Scientist: The target is the flagellar P-ring protein of Agrobacterium fabrum.

Target sequence: DTSRIKDIASLQAGRDNQLIGYGLVVGLQGTGDSLRSSPFTEQSMRAMLQNLGITTQGGQSNAKNIAAVMVTANLPPFASPGSRVDVTVSSLGDATSLRGGNLIMTSLSGADGQIYAVAQGALIVNGFSAQGDAATLTQGVTTSARVPNGAIIERELPSKFKDSVNLVLQLRNPDFSTAVRVADVVNAFARARYGDPIAEPRDSQEIAVQKPRVADLTRLMAEIENLTVETDTPAKVVINERTGTIVIGADVRISRVAVSYGTLTVQVTESPQVIQPAPFSRGQTAVQPQTDIMAMQEGSKVAIVEGPDLRTLVAGLNSIGLKADGIIAILQGIKSAGALQAELVLQ

Starting minibinder: SEPEKEVEAFLKELDKIPEKDVLKAFKKFFKKLLKEFPEETRPFFKRMVQEELKILKQKPEDQARSMVKSFLYNLLKLLRFLPEEEKKNQ

The two are predicted to dock like this:
């Protein structure tokens, strides 16, 4: 049986990076900043607009038509030039409302002082803060705004930031064997495509993936997600407590685990099985894993049930007289420990 | 100018400050810097820092250094612009 990686794991990128800029909102009708508390004169505000690439014609710049704002955006890791991100705009002066305003071209800078994006566009005021701040009547929700898709990314992050940002594959069901198989499949793809492995299993749930510098993030994520990995058939275990019925839709395997219920302890272990060479072979001895399930009760040994599947476990538990509620409790314990590769449905 | 030099010096020292202490150090630095601005313009610069602090409180602590750096580089850009305009307005 094979499954796509997207069906058994989620692929997550690293962190966003904050970009900040300071700019102007124009087109306000009497709700903008006054000059009384501004560090700018009317002439200096006009010069600021000119340095941002905006030329105003005409005599008087009415200060209440303009507001000084702080502009922020989150830059996703591996964002490419030409893509767009949302922008948040906040008033810095004494403007009473940003409604109806337009953010003029504002450069957004990162932590290294370099410009990574340029923001501009019409503001949307009521869609973000008006409902979330009902507890304070004196706080002006109209002095914060958004510009959807208002920033265009101009530059990629430097390679040192890209190289340090890992992608993470997180298995839906922790399993060391599955984590290694996923890493191996991703690395086989990476060796063929990029010449080097890019994946390392960290534990039973996480596989670290380093994006090669030359790879496109979106393409890489799509290619990884569509790779196939050998898995057991996905199965459901449906349990009806009222009737005591347990329905197992396919071979459900159990990973190494120990679970206790009352005086009963269930232990799933693996023991190697030595396979001798056939007479026509070259004399190689193979070792094949074999899973043993042991159930022990209060100072007594109960039968070991051979085989790695859930059906065999349930049969063994029934044979020692365990009631349905005990079997259900053990199954839930195995699922909680991450050792059950199936969906557990209680009816 | 003097505020410009102080911001540049603080940017160099910022890399030496542990991420958890960046916010506290930034607040202390800006309090000192604010006294160097004309009294009538201080509310504007206070608002700039207040907005930055609101954003910082909503973000993971491991982003504090990068956000403070972005703020300070933009403040430097503004400060360099102001002295040039004062010369032109004479």
């Amino acid at each position: 049986d094979t499954s796509r990686i997207k069906d058994i794991a989620s692929l997550q990128a690293g962190r966003d990076n904050q970009l900040i800029g300071y700019g102007l909102v124009v087109g306000l009708q009497g709700t903008g900043d006054s000059l009384r508390s501004s560090p700018f004169t009317e002439q200096s505000m006009r010069a600021m607009l000119q340095n941002l690439g905006i030329t105003t014609q005409g005599g008087q710049s009415n200060a209440k038509n303009i507001a000084a704002v702080m502009v922020t955006a989150n830059l996703p890791p591996f964002a490419s030039p030409g893509s767009r991100v949302d922008v948040t705009v906040s008033s810095l002066g004494d403007a009473t409302s940003l409604r109806g305003g337009n953010l003029i071209m504002t450069s957004l800078s990162g932590a290294d002082g370099q410009i990574y994006a340029v923001a501009q566009g019409a503001l949307i005021v009521n869609g973000f803060s008006a409902q979330g701040d009902a507890a304070t009547l004196t706080q002006g929700v109209t002095t914060s705004a958004r510009v959807p898709n208002g920033a265009i990314i101009e530059r990629e992050l430097p390679s040192k930031f890209k190289d340090s940002v890992n992608l993470v594959l997180q298995l839906r069901n922790p399993d060391f064997s599955t984590a290694v198989r996923v890493a191996d499949v991703v690395n086989a793809f990476a060796r063929a495509r990029y010449g080097d492995p890019i994946a390392e299993p960290r534990d039973s749930q996480e596989i670290a993936v380093q994006k090669p510098r030359v790879a496109d993030l979106t393409r890489l994520m799509a290619e990884i997600e569509n790779l196939t990995v050998e898995t057991d058939t996905p199965a459901k275990v449906v349990i009806n407590e009222r009737t005591g019925t347990i329905v197992i839709g396919a071979d459900v395997r159990i990973s190494r685990v120990a679970v206790s219920y009352g005086t009963l302890t269930v232990q799933v272990t693996e023991s190697p099985q030595v396979i001798q060479p056939a007479p026509f072979s070259r004399g190689q001895t193979a070792v094949q894993p074999q899973t043993d399930i042991m159930a022990m009760q209060e100072g007594s040994k109960v039968a070991i049930v051979e085989g790695p599947d859930l059906r065999t476990l349930v049969a063994g538990l029934n044979s020692i007289g365990l009631k349905a509620d005990g079997i259900i409790a053990i199954l839930q314990g195995i699922k909680s420990a991450g050792a059950l590769q199936a969906e557990l449905v209680l009816q | 100018s003097e505020p410009e030099k102080e911001v540049e010096a603080f940017l160099k020292e910022l890399d030496k400050i542990p991420e958890k202490d960046v916010l506290k150090a930034f607040k202390k630095f800006f309090k000192k810097l604010l006294k160097e601005f004309p009294e009538e313009t201080r509310p504007f610069f206070k608002r700039m820092v207040q907005e930055e602090l609101k954003i910082l409180k909503q973000k993971p602590e491991d982003q504090a250094r990068s956000m403070v750096k972005s703020f300070l580089y933009n403040l430097l850009k503004l400060l360099r612009f102001l002295p040039e305009e004062e010369k032109k307005n004479q």

Colleague: Every structure and binding outcome here is predicted, and none is measured.

Scientist: True or false: E51Q/E52D would cost the binder some binding.

Colleague: True, binding is predicted to fall. The binder's Glu51, on helix 3, lies against target Met70 and Ser90, while its Glu52 grazes target Ile20 and Met70. Neutralizing one and shortening the other leaves no reliable pose, so the starting design remains the template.

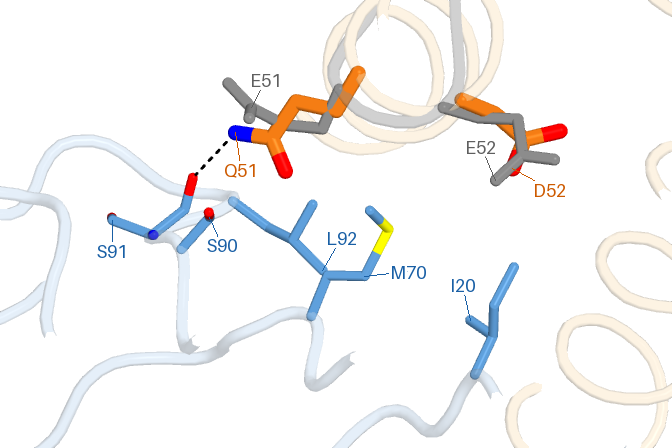
E51Q/E52D near target Met70 and Ser90, with old side chains gray, new ones orange and target residues blue. These views use one predicted model apiece and draw its polar contacts as dashes; the text goes by what most predictions agree on, which may be fewer bonds.

Scientist: Does S66D/S70A make the binder stick better?

Colleague: Yes, predicted binding improves, and this becomes the template. On helix 4, the new Asp66 forms a salt bridge with target Arg15. Ala70 gives up serine's hydrogen bonds to the target's 109–111 backbone but fits against its Ile20 and Gly110. Either mutation could be responsible.

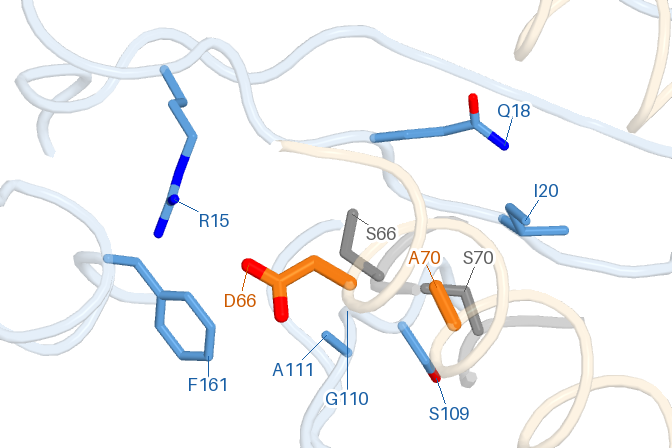
S66D/S70A with target Arg15, Ile20, Gly110 and Ala111.

Scientist: Good or bad for binding: M67A/N74F?

Colleague: Good, by prediction, and both are kept. On helix 4, Ala67 still touches target Gln18. Phe74 trades asparagine's backbone hydrogen bond for broader packing across target Ile20, Gly21, Tyr22 and Met70. That largely nonpolar patch plausibly suits a ring, though the mutation isn't isolated.

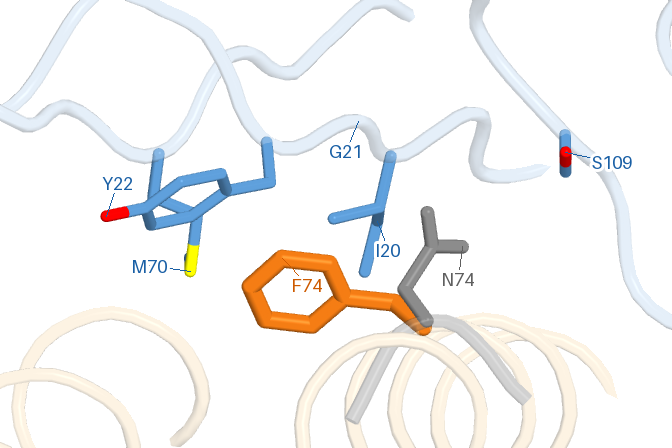
N74F with target Ile20, Gly21, Tyr22 and Met70.

Scientist: Compared with the template, does V49Y improve binding?

Colleague: Yes, modelled binding improves, and Tyr49 stays. Neither valine nor tyrosine at this helix 3 position touches the target consistently, so the contacts don't explain it.

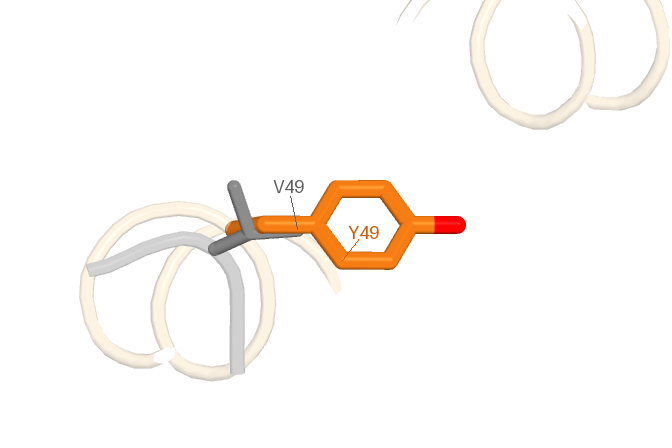
V49Y, with no target residue close enough to draw.

Scientist: What would you anticipate from I55V/Q63N/F81W/L82V?

Colleague: A large predicted decline. The binder's Val55 no longer reaches target Thr72, although Asn63 gains a hydrogen bond to the target's Asp16 backbone. Bulky Trp81 shifts along a target helix from Ser44 toward Asn51, and Val82 leaves target Phe40. The binder's Asp66 also loses its salt bridge. No single culprit can be named.

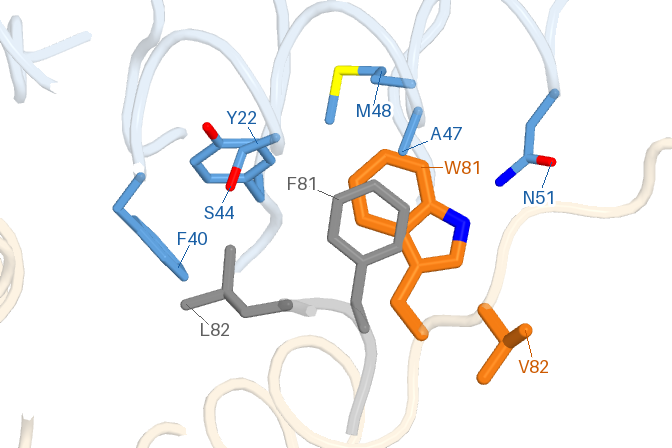
F81W/L82V with target Phe40, Ser44, Met48 and Asn51.

Scientist: True or false: T41Y would weaken binding.

Colleague: True, in the prediction. Thr41, on binder helix 3, touches target Pro39 and Phe40, whereas tyrosine keeps only Phe40. The larger ring may sit awkwardly in this template.

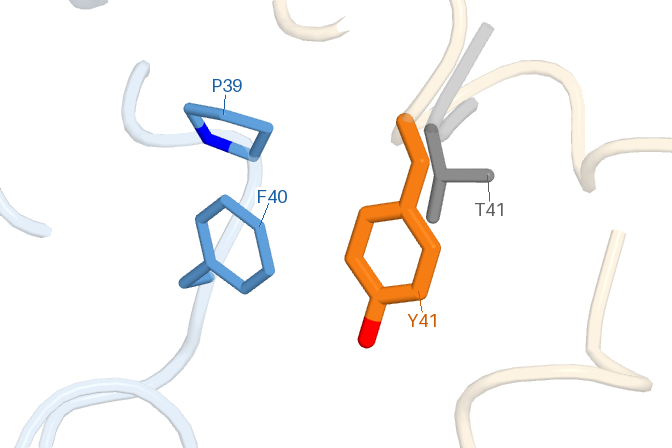
T41Y with target Pro39 and Phe40.

Scientist: Does R47K/F81M tighten binding?

Colleague: No, predicted binding stays roughly level, and the template stands. The binder's Lys47, also long and positive, reproduces arginine's packing on target Leu92 and hydrogen bond to the Gly93 backbone. Met81 keeps target Met48 but releases Ser44 and Ala47.

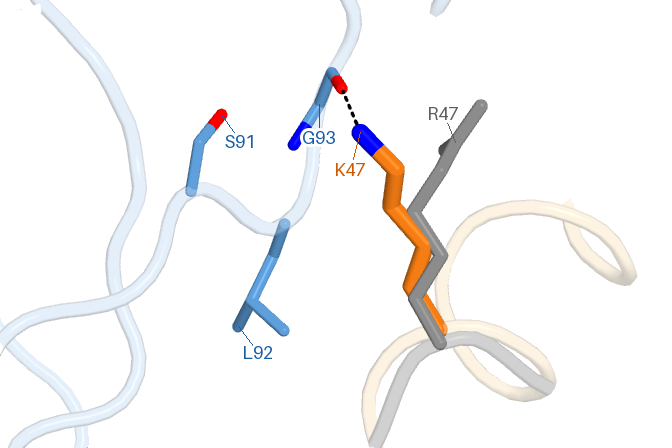
R47K with target Leu92 and Gly93.

Scientist: Good or bad: F44N/R47W/A70D/E86R?

Colleague: Very bad, as modelled, with no dependable pose. The mutations remove the binder's Phe44 ring from target Tyr22, Phe40 and Leu92, and replace its Arg47 and Glu86, which hydrogen-bond to target Gly93 and Gln43 respectively. They also put a charge beside target Ile20. Any of these could hurt.

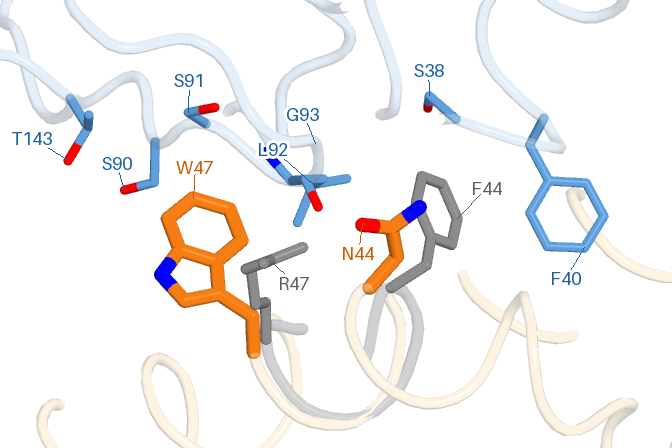
F44N/R47W laid onto the template's pose, near target Phe40, Leu92 and Gly93.

Scientist: Is T41Y/P83D an improvement on the template?

Colleague: No, computed binding declines. The binder's Tyr41 now touches target Ser38 and Pro39 but not Phe40. On helix 5, Asp83 loses proline's contact with target Gln43. Tyrosine alone already fared worse, so aspartate's share is unclear.

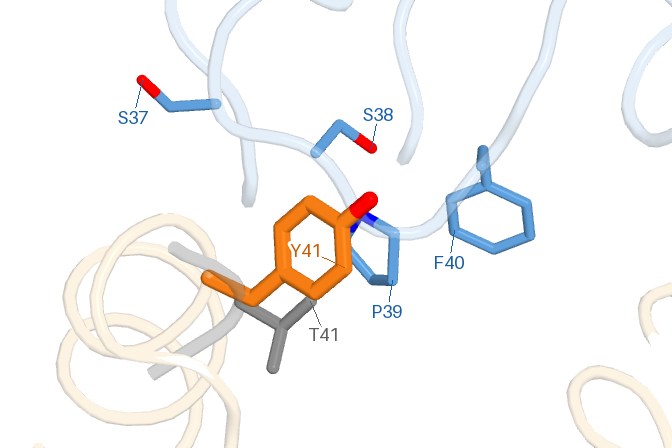
T41Y with target Ser38, Pro39 and Phe40.

Scientist: What would you expect of I55T/K57S/L78I/F81M?

Colleague: A predicted decline. The binder's Thr55 loses target Thr72, as valine did, suggesting that isoleucine's reach matters. Position 57 has no lasting contact either way, and Ile78 still meets target Tyr22. Met81 moves from target Ser44, Ala47 and Met48 to Asn51. Their effects can't be separated.

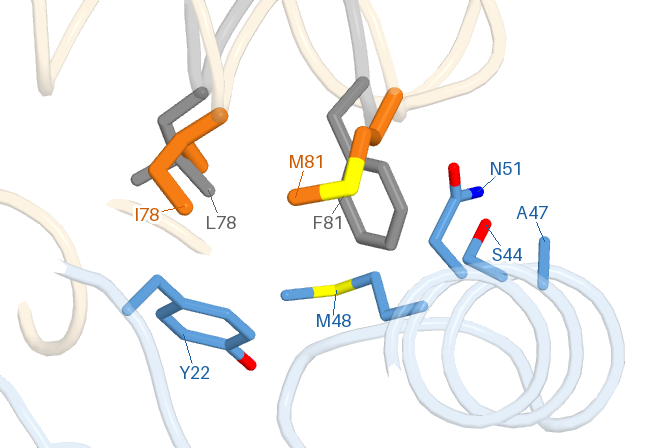
L78I/F81M with target Tyr22, Met48 and Asn51.

Scientist: True or false: F81M alone would cost binding.

Colleague: False; predicted binding is retained, and the template is unchanged. Methionine on helix 4 keeps only target Met48, while the binder's Leu78 picks up target Phe40. A flexible nonpolar chain seems an adequate substitute for the ring.

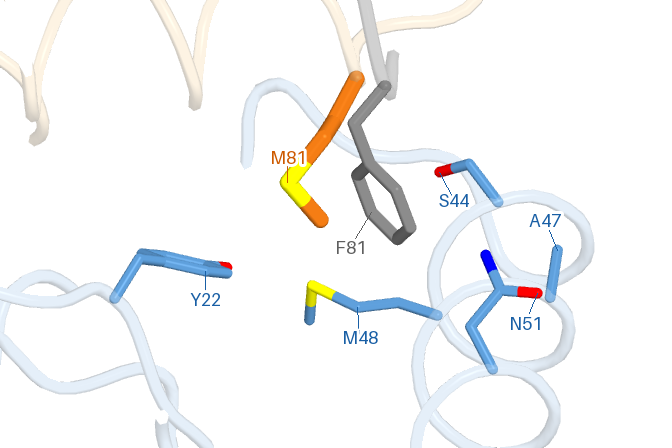
F81M with target Ser44, Ala47 and Met48.

Scientist: Does T41Y/Q63E/F81M/L82V make it stick better?

Colleague: Yes, predicted binding improves, and all four enter the template. The binder's Tyr41 now holds both target Pro39 and Phe40 and hydrogen-bonds to Gln43. Glu63 hydrogen-bonds to the target's Asp16 backbone, beside positive Arg15. Met81 adds target Tyr22 to phenylalanine's contacts, and Val82 spans target Phe40, Gln43 and Ser44. Neither T41Y nor F81M helps alone, so the gain may come from the other mutations or the combination.

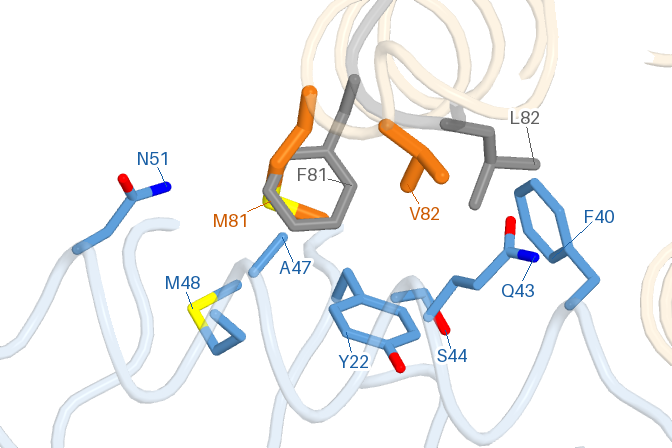
F81M/L82V with target Tyr22, Phe40, Gln43, Ser44 and Met48.

Scientist: Good or bad: F45Y/A70K?

Colleague: Very bad, by prediction, and no convincing pose emerges. Tyr45 adds a hydroxyl to a binder ring that rests on target Phe40. Lys70 puts a long, charged chain where alanine fits against target Ile20 and Gly110. Crowding is plausible but unproven.

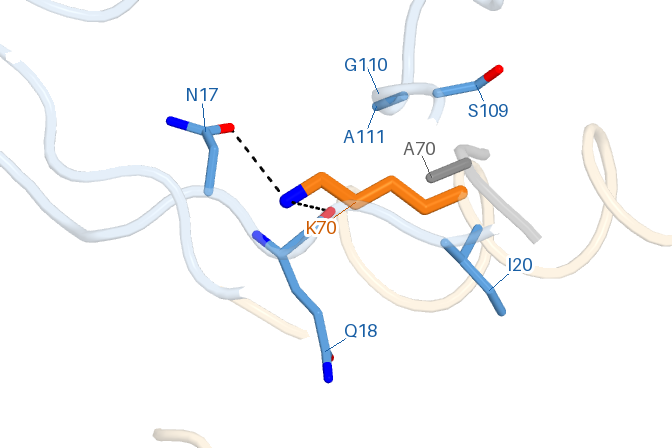
A70K with target Gln18, Ile20 and Gly110.

Scientist: Against the template, does E51K bind better?

Colleague: No, modelled binding declines. The binder's Glu51 hydrogen-bonds to target Ser90, while lysine merely rests against it. Losing that bond or reversing the charge may explain the drop. Glutamine here also fared worse, though paired with E52D.

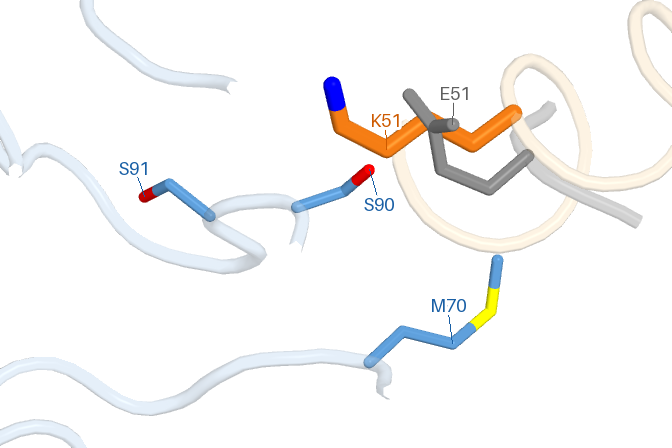
E51K with target Met70, Ser90 and Ser91.

Scientist: What would you anticipate from E52Q/A70L?

Colleague: A steep predicted decline. The binder's Gln52 remains marginal, like glutamate. Leu70 adds contacts with target Gln18 and Ala111, but the binder's distant Tyr41 loses target Phe40 and Gln43. The extra bulk may push the binder out of position.

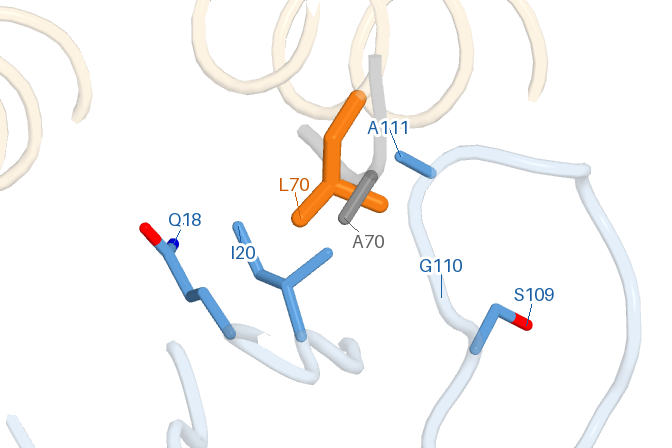
A70L with target Gln18, Ile20, Gly110 and Ala111.

Scientist: True or false: A70M/L78K would cost binding.

Colleague: True, the predicted loss is large, with no trustworthy pose. Methionine again enlarges binder position 70, and lysine puts a charge where Leu78 meets the rings of target Tyr22 and Phe40. Either could be costly.

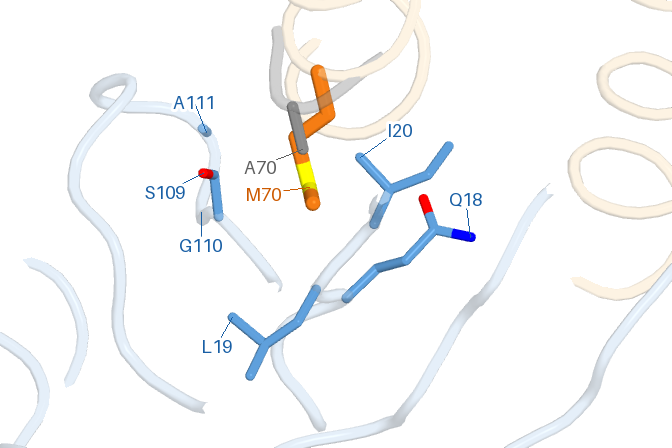
A70M with target Gln18, Ile20 and Gly110.

Scientist: Does K59W strengthen binding?

Colleague: No, predicted binding is much worse. Lys59, in a binder loop, touches target Gln18 and hydrogen-bonds to Asn74. Tryptophan lies along target Asp16, Asn17 and Gln18 without that bond, and the binder's Tyr41 again loses target Phe40 and Gln43. This polar edge seems to suit lysine better.

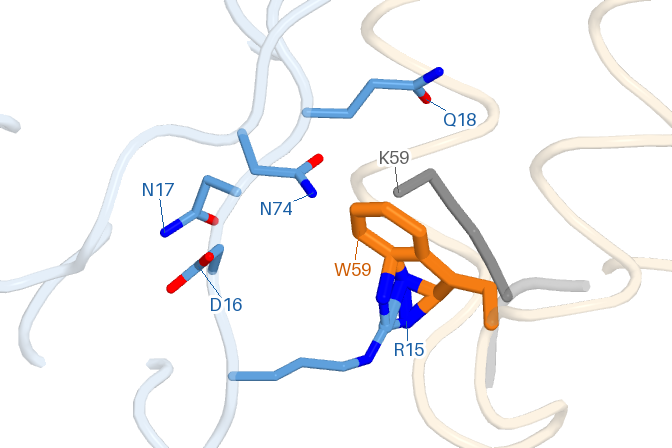
K59W with target Asp16, Asn17, Gln18 and Asn74.

Scientist: Which design comes out best?

Colleague: The template carrying T41Y/V49Y/Q63E/S66D/M67A/S70A/N74F/F81M/L82V. It has a confidently modelled interface and is predicted to bind far better than the starting design.

Final sequence: SEPEKEVEAFLKELDKIPEKDVLKAFKKFFKKLLKEFPEEYRPFFKRMYQEELKILKQKPEDEARDAVKAFLYFLLKLLRMVPEEEKKNQ

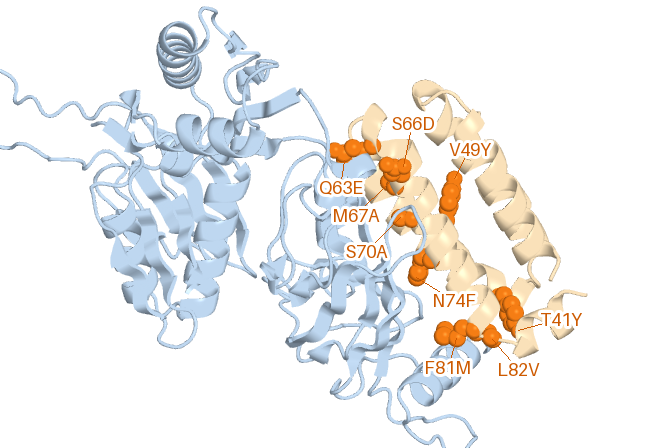
The final complex, with the target pale blue, the binder pale orange and mutated side chains as orange spheres.

Scientist: So what does this target want from a binder?

Colleague: The predictions favor a nonpolar center on helices 3 and 4, with binder Phe44, Phe74, Leu78 and methionine or phenylalanine at 81 gathered around target Tyr22 and the nearby Ile20, Phe40 and Met48. They also favor Ile55 reaching target Thr72, and a small residue at 70 against target Ile20 and Gly110.

Around that center, they favor polar partners: acidic binder residues at 63 and 66 near target Arg15, Glu51 for target Ser90, Lys59 for target Asn74, and arginine or lysine at 47 for the target's Gly93 backbone. Tyr41 appears useful only in the right company, and Tyr49 helps for no evident reason.

They argue against lysine at 51, tryptophan at 59, and bulk or charge at 70. Every mutant that enlarges Ala70 is predicted to bind far worse, although each also carries another mutation.